Scientist: The target is the bacterial septation protein SpoVG: MRPKAKKQQQNQERKEVSKMFEVSRIHRIEGNDTLKAFVDIKVADCVLIKGLRVMATKDDTLFVAMPSQKAEDGKYYPTVKPLSKEANQELQDAVLAAYNE

The starting antibody Fv, numbered sequentially along each chain, is: VH: QVQLQQSGPRLVRPSQTLSLTCAISGDSVSSSSSSWSWIRQSPSRGLEWLGRTYYYGQFYNDYAVSVKSRITVNPDTSRNQFTLQLNSVTPEDTALYYCARSKGTDTGPLDSDFDYWGQGTLVTVSS VL: QSALTQPASVSGSPGQSITISCTGTSSEVRIGYNVNWYQQHPDKAPKVLLYEVSQRPSGVSSRFSGSKSGNTASLTISGLQAEDQADYHCSSVLRNGPAVFGGGTKLTVL

Here is the predicted structure of the unmutated complex.
Amino acid sequence: MRPKAKKQQQNQERKEVSKMFEVSRIHRIEGNDTLKAFVDIKVADCVLIKGLRVMATKDDTLFVAMPSQKAEDGKYYPTVKPLSKEANQELQDAVLAAYNE
Amino acid sequence: QVQLQQSGPRLVRPSQTLSLTCAISGDSVSSSSSSWSWIRQSPSRGLEWLGRTYYYGQFYNDYAVSVKSRITVNPDTSRNQFTLQLNSVTPEDTALYYCARSKGTDTGPLDSDFDYWGQGTLVTVSS
Amino acid sequence: QSALTQPASVSGSPGQSITISCTGTSSEVRIGYNVNWYQQHPDKAPKVLLYEVSQRPSGVSSRFSGSKSGNTASLTISGLQAEDQADYHCSSVLRNGPAVFGGGTKLTVL
């Protein structure tokens, strides 16, 4: 593989890995088994989404919950939804990597 | 309309505990959309956030690293107030102390948008 | 010192516009979009002027506006008036840190 072609491929890969989701703020919670942090994220460098949560399952597996609002039926529904499995995974990975730093 | 009324002693001796109270009207210390902070102001350090209490299913605390080993902020739902206790004070803790509300979203206190402030209490730490 | 740098003083004449800056002290001290501004008259508690960079609470004059570019937030006061003479503070919440305040700016109206 020629050096010039390798450099162009590496630059393209670096741009393709550019952050769709960037953690703007983390507020960690001590003393709660379920709620571990509140998180704000910046999306595509143009939208701030506030109020994501780092949560723990009964098995201590961490995940990111979307911001939610209470509906008329008394249940909470997400106000933000990743449109694909891949987008959700990218969001989860970005937030949890920042949380574990 | 939210109002924060402070009370507490203005003179504290070194090594003792500084205790201040902030009474809330027009909101609740257990409101999940608000957080309740103590902030102090001195000529040498300006405004300095010390810590907060907030409610999300239960009460939580968050403290500045500089005072974390000495500070306690306690909510009191029956009196609708919250308190500051700062242990082992030195003359460097001499300052004008404020309580303040942060008007956050329903997600809890991730912010420093203090929209209501108490009147301030000048506390002097000296022998 | 403060993690946020403000000029120590700024002055202007009635009717002019002035701008007060608030900058993170290094590339590692980055301000986000949770930037707030406070006005403090002598012997008074601070009063919030702007939150979330540019949002005005009810009752705050539209002469006060805010912006952010890179690691610098700005408060602009247009149509300067004598009553604007006060101290001005910025605050933010850093990505992994606590709430922080700037060192404050004394505005003098000449």

Colleague: Every structure and binding outcome here is computed rather than measured.

Scientist: The first step pairs heavy G108Y with light Y33E. The glycine only grazes target F38, and the light tyrosine hardly reaches target K42 and L48. Would these substitutions make binding worse or better?

Colleague: Far better, by prediction, so this becomes the running best. Heavy Y108 hydrogen-bonds to target R25 and D40 and lies against F38, D40, K50 and G51. Light E33 meets target L48 and forms a salt bridge with K42. Filling empty space and pairing charges probably both help, though this step cannot separate them.

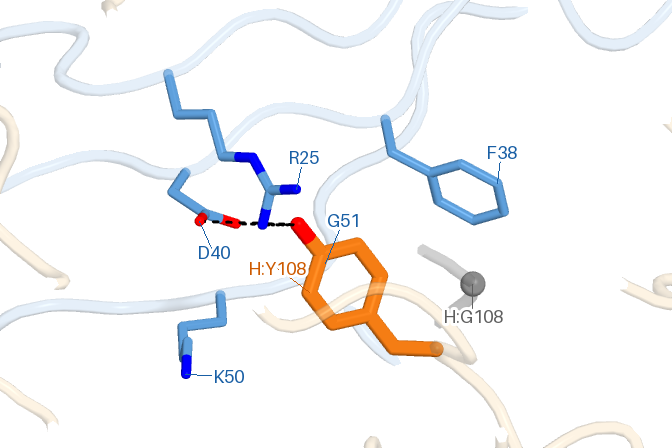
Heavy G108Y, with the old residue gray, the new orange, and target R25, F38, D40, K50 and G51 blue. Each close-up shows one of several predicted models, with close polar atoms joined by dashes; the text follows the consensus of the predictions, so the two can differ.

Scientist: Heavy Y60 rests on target I29 and hydrogen-bonds to N32, while light N34 brushes target R25. Do heavy Y60E and light N34D strengthen the hold?

Colleague: No, predicted binding weakens, and neither is kept. Heavy E60 retains both contacts. Light D34 pairs with target K50 but sits near the negative D40, and light E52 loses its own bridge to that lysine. Repulsion or the missing aromatic ring could be responsible.

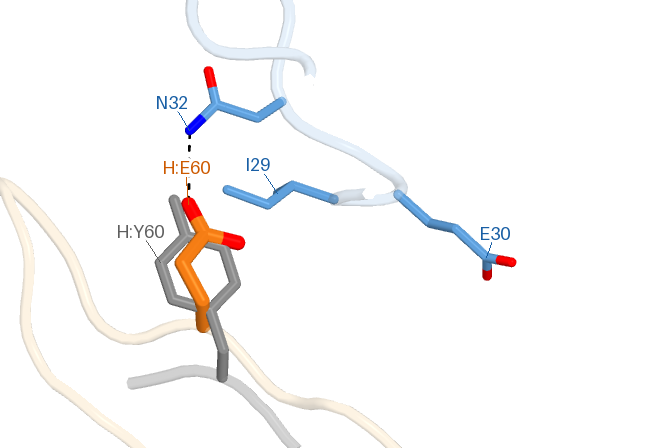
Heavy Y60E with target I29, E30 and N32.

Scientist: Heavy R52 hydrogen-bonds to target H27 but lies near the likewise positive R25. Is heavy R52N, with light N34P at that marginal contact, an improvement over the running best?

Colleague: No, it is a predicted step backward. Neither new residue holds a steady contact. The bond to target H27 may be worth the nearby repulsion, or proline may distort the light loop.

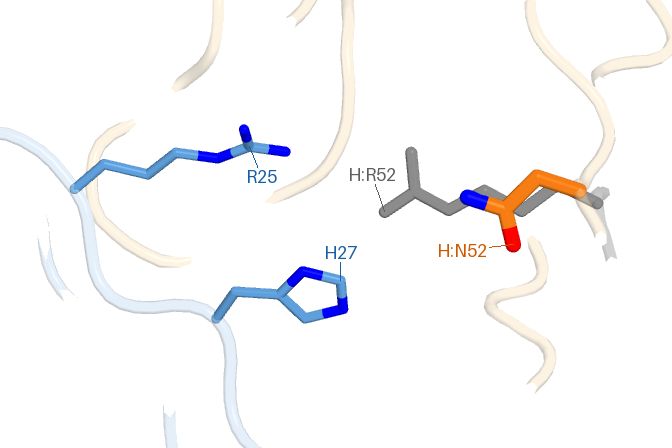
Heavy R52N with target R25 and H27.

Scientist: Light R95 has a backbone-to-backbone hydrogen bond with target I26 and a salt bridge with E101. Would light R95D, together with heavy R52S beside target H27, hurt the grip?

Colleague: Yes, it is expected to weaken binding. Both positions lose their hold on the target. An aspartate should suit target E101 poorly, but either arginine's loss could matter.

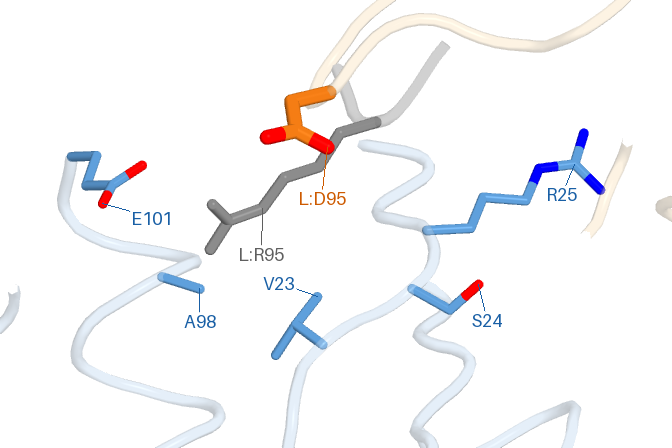
Light R95D with target V23, S24, R25, A98 and E101.

Scientist: Heavy Y54 leans on target H27, and heavy D111 pairs with target K50. Does the antibody bind better with heavy Y54W and D111E?

Colleague: Yes, the prediction is better, and both carry forward. Heavy W54 spans target H27, I29 and F38, while heavy E111 keeps the salt bridge. Heavy P109 takes over from heavy Y108 against target F38. The larger ring plausibly covers more of this nonpolar patch, although neither substitution appears alone.

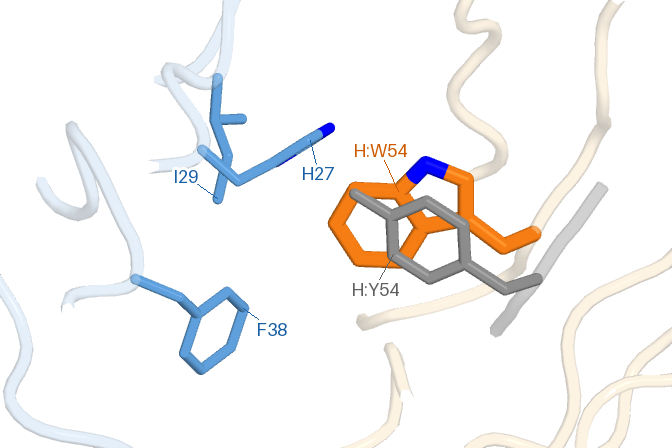
Heavy Y54W with target H27, I29 and F38.

Scientist: Heavy L110 touches target H27 and has a backbone hydrogen bond to R25. Would heavy L110I make binding worse or better?

Colleague: Neither, as modelled, so leucine stays. Isoleucine preserves both contacts, probably because it is so similar in size and character, though heavy R52 loses its bond to target H27.

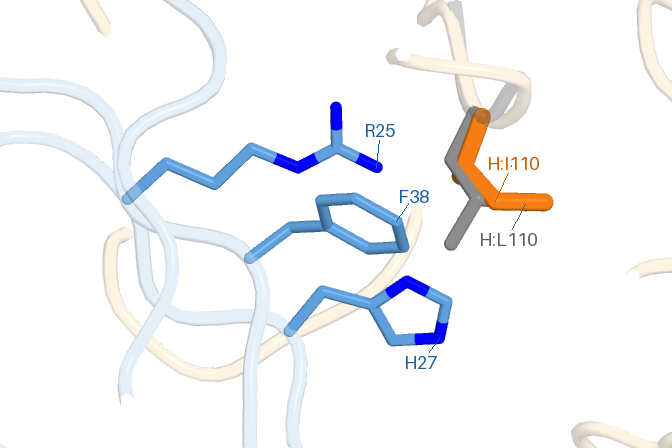
Heavy L110I with target R25, H27 and F38.

Scientist: Heavy Y60 contacts target I29 and N32, and light E33 contacts target K42 and L48. Do heavy Y60Q and light E33Q strengthen the hold?

Colleague: No, computed binding gets far weaker. Heavy Q60 only skims the target loop, and light Q33 keeps target L48 but loses K42. Giving up ring packing, a hydrogen bond and a salt bridge together likely explains the large drop.

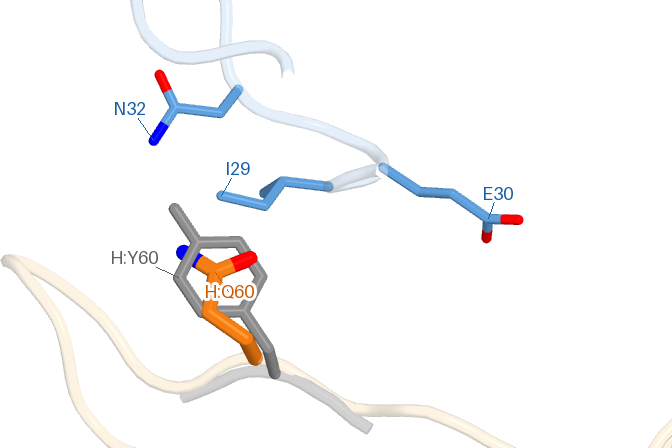
Heavy Y60Q with target I29, E30 and N32.

Scientist: Heavy Y60W replaces that same tyrosine, and light N34V replaces an asparagine now just brushing target K50. Is this variant an improvement?

Colleague: No, it is predicted to fall behind. Heavy W60 lies against target I29, G31 and N32 without the hydrogen bond, and light V34 makes no lasting contact. Ring bulk may not make up for that bond, though the valine could also cost something.

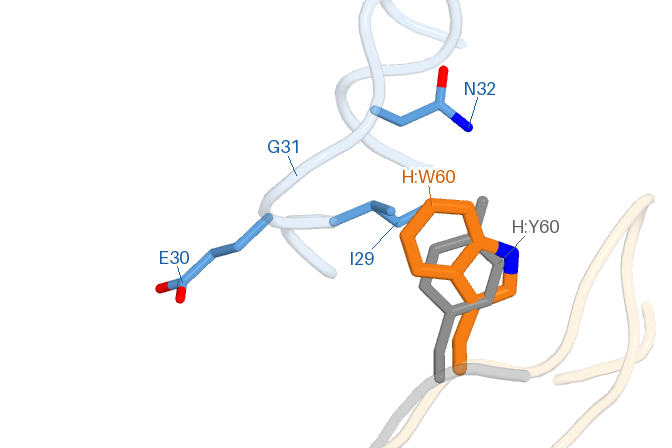
Heavy Y60W with target I29, E30, G31 and N32.

Scientist: Light V93 sits against target R25, the residue that heavy L110 bonds to. Would light V93D with heavy L110I hurt the grip?

Colleague: No, predicted binding holds steady, and the running best stands. Heavy I110 keeps the leucine's contacts, and light D93 adds a salt bridge to target R25. The cost of stripping water from the aspartate may cancel that gain.

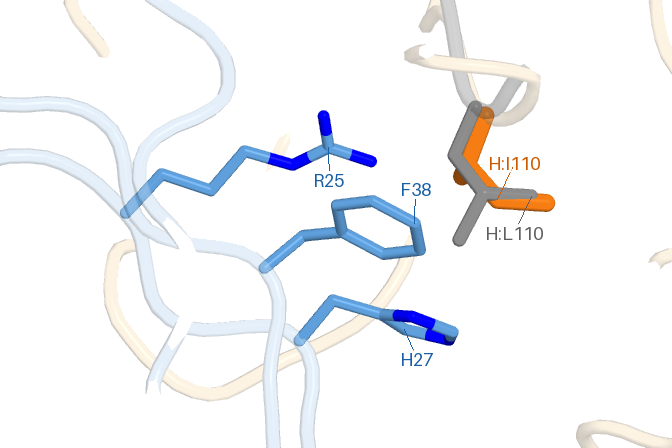
Heavy L110I with target R25, H27 and F38.

Scientist: Heavy Y108 hydrogen-bonds to target R25 and D40 and also covers K50 and G51. Does the antibody bind better with heavy Y108G?

Colleague: No, the prediction is worse. Glycine scarcely reaches target F38 and G51, and neighboring heavy T107 loses its contacts with target S68 and Y76. This isolates the tyrosine's contribution and suggests that it also steadies its loop.

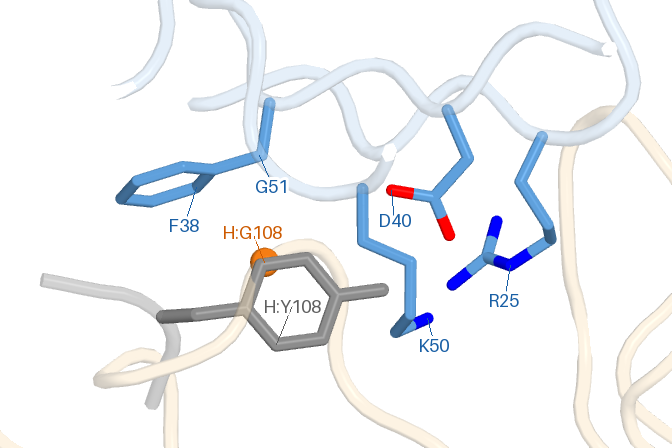
Heavy Y108G with target R25, F38, D40, K50 and G51.

Scientist: Back at the leucine contacting target R25 and H27, would heavy L110F make binding worse or better?

Colleague: Worse, as computed. Phenylalanine still touches target H27, but the backbone hydrogen bond to R25 disappears. The bulkier ring probably pushes the backbone out of position.

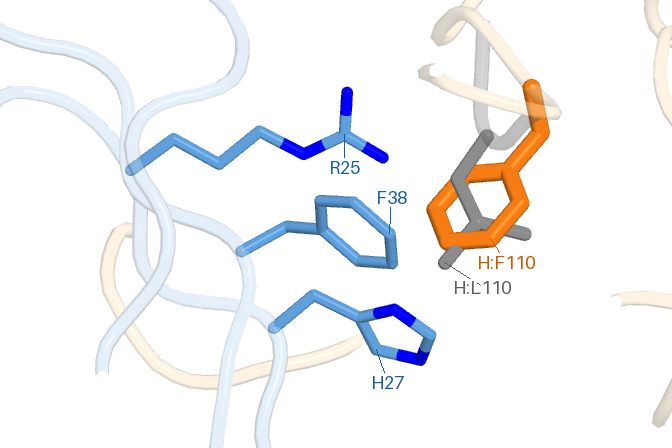
Heavy L110F with target R25, H27 and F38.

Scientist: Light L94 grazes target R25, and light R95 holds target I26 and E101. Do light L94W and R95I strengthen binding?

Colleague: No, modelled binding weakens. Light W94 hardly meets target S24, while light I95 rests on target V23 and I26 with neither the backbone bond nor the salt bridge. Nonpolar contact seems a poor exchange for those, though the tryptophan may share the blame.

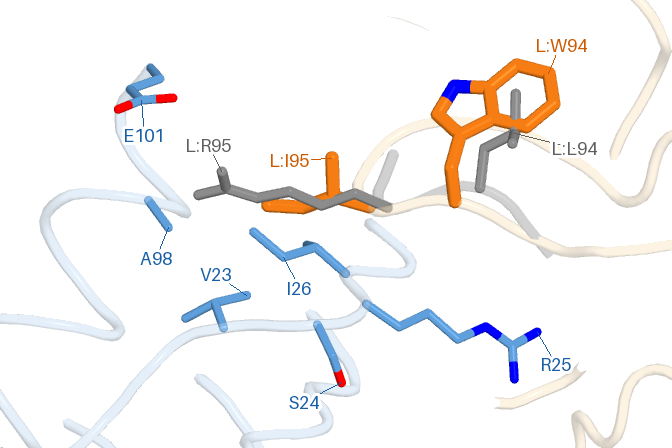
Light R95I and L94W with target V23, S24, R25, I26, A98 and E101.

Scientist: Heavy Y56 lies against target L35 and F38. Is heavy Y56I, with heavy L110D at the contact with target R25 and H27, an improvement?

Colleague: No, it is a large predicted setback. Heavy I56 keeps only target F38. Heavy D110 forms salt bridges with target R25 and K50 but loses the backbone bond and the H27 contact. Heavy E111 switches from target K50 to R25, and light E52 also lets go of that lysine. The added charge appears to reshuffle existing pairs while packing is lost.

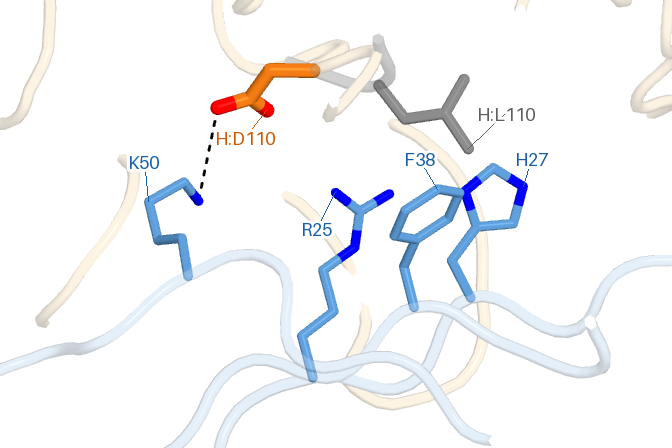
Heavy L110D with target R25, H27, F38 and K50.

Scientist: Light A99 has no stable contact with the target. Would light A99I hurt the grip?

Colleague: No, it is predicted to improve it, and it joins the running best. Isoleucine has no stable target contact either, so the contacts do not explain the gain.

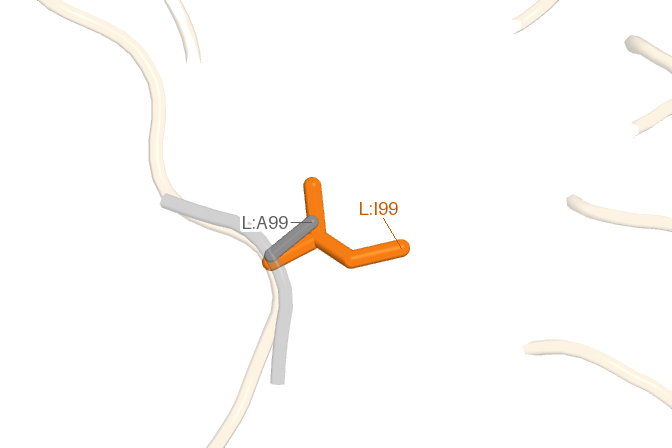
Light A99I, with no target residue near enough to draw.

Scientist: Heavy D106 hydrogen-bonds to target Y76, and light E52 pairs with target K50. Does the antibody bind better with heavy D106N and light E52R?

Colleague: No, it is expected to bind worse. Both interactions vanish: heavy N106 merely brushes target K70, and light R52 has no steady partner. Light N34 gains a hydrogen bond to target K50, apparently too little compensation.

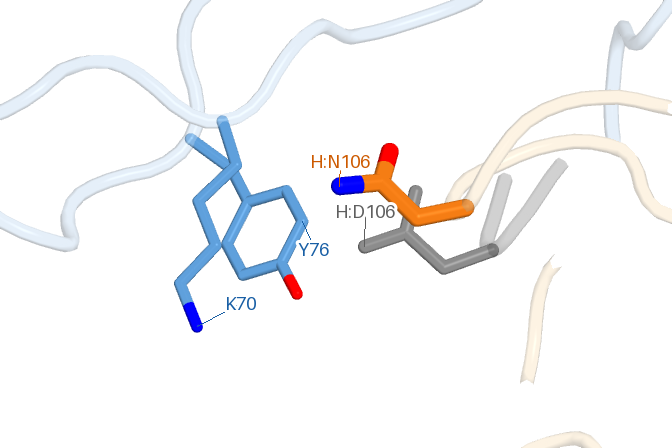
Heavy D106N with target K70 and Y76.

Scientist: Light N96 hydrogen-bonds to target R28. Would light N96T, with heavy L110I beside target R25 and H27, make binding worse or better?

Colleague: Worse, by prediction. Light T96 trades that bond for contact with target I26, while heavy I110 keeps the leucine's contacts and adds target F38. Since heavy L110I alone is neutral in an earlier background, the threonine is the likelier cause.

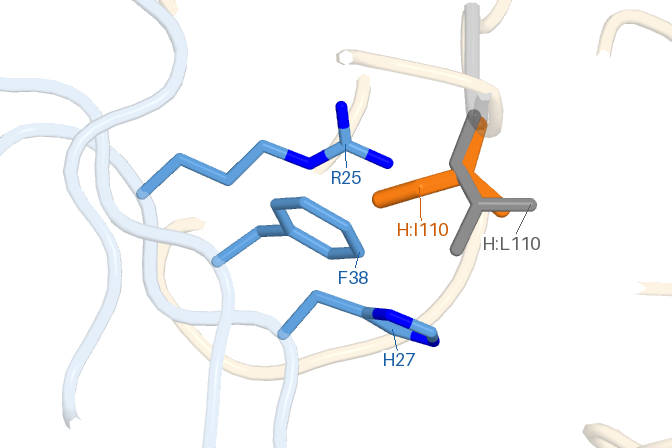
Heavy L110I with target R25, H27 and F38.

Scientist: Which design is best overall?

Colleague: The one carrying heavy Y54W, G108Y and D111E with light Y33E and A99I, predicted to bind far better than the start: VH: QVQLQQSGPRLVRPSQTLSLTCAISGDSVSSSSSSWSWIRQSPSRGLEWLGRTWYYGQFYNDYAVSVKSRITVNPDTSRNQFTLQLNSVTPEDTALYYCARSKGTDTYPLESDFDYWGQGTLVTVSS VL: QSALTQPASVSGSPGQSITISCTGTSSEVRIGENVNWYQQHPDKAPKVLLYEVSQRPSGVSSRFSGSKSGNTASLTISGLQAEDQADYHCSSVLRNGPIVFGGGTKLTVL

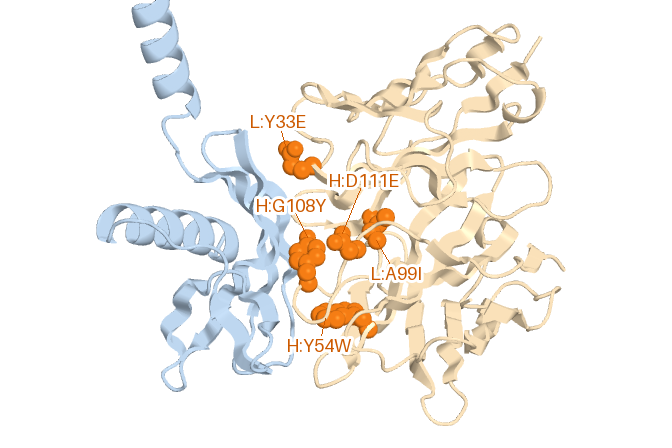
The final complex, with the target pale blue, the binder pale orange and side chains that differ from the start as orange spheres.

Scientist: What does this target want from a binder?

Colleague: The predictions favor aromatic side chains across its strands and adjoining loop. The clearest case is heavy Y108, which both packs and hydrogen-bonds around target R25 and D40. With support only from paired substitutions, they also favor heavy W54, Y56 and Y60 over target H27, I29, N32, L35 and F38. At heavy 110, leucine or isoleucine preserves the backbone bond to target R25.

Around these, they favor matched polar partners: light E33 for target K42, heavy E111 and light E52 for target K50, light R95 for target E101, and hydrogen bonds from heavy R52, heavy D106 and light N96 to target H27, Y76 and R28, respectively. Isoleucine is preferred to alanine at light 99 without direct contact.

They disfavor glycine at heavy 108, phenylalanine at heavy 110, and variants that strip away those polar partners. An extra salt bridge is not enough in itself: the variants adding aspartate at light 34, light 93 or heavy 110 all form new charge pairs, yet none improves predicted binding.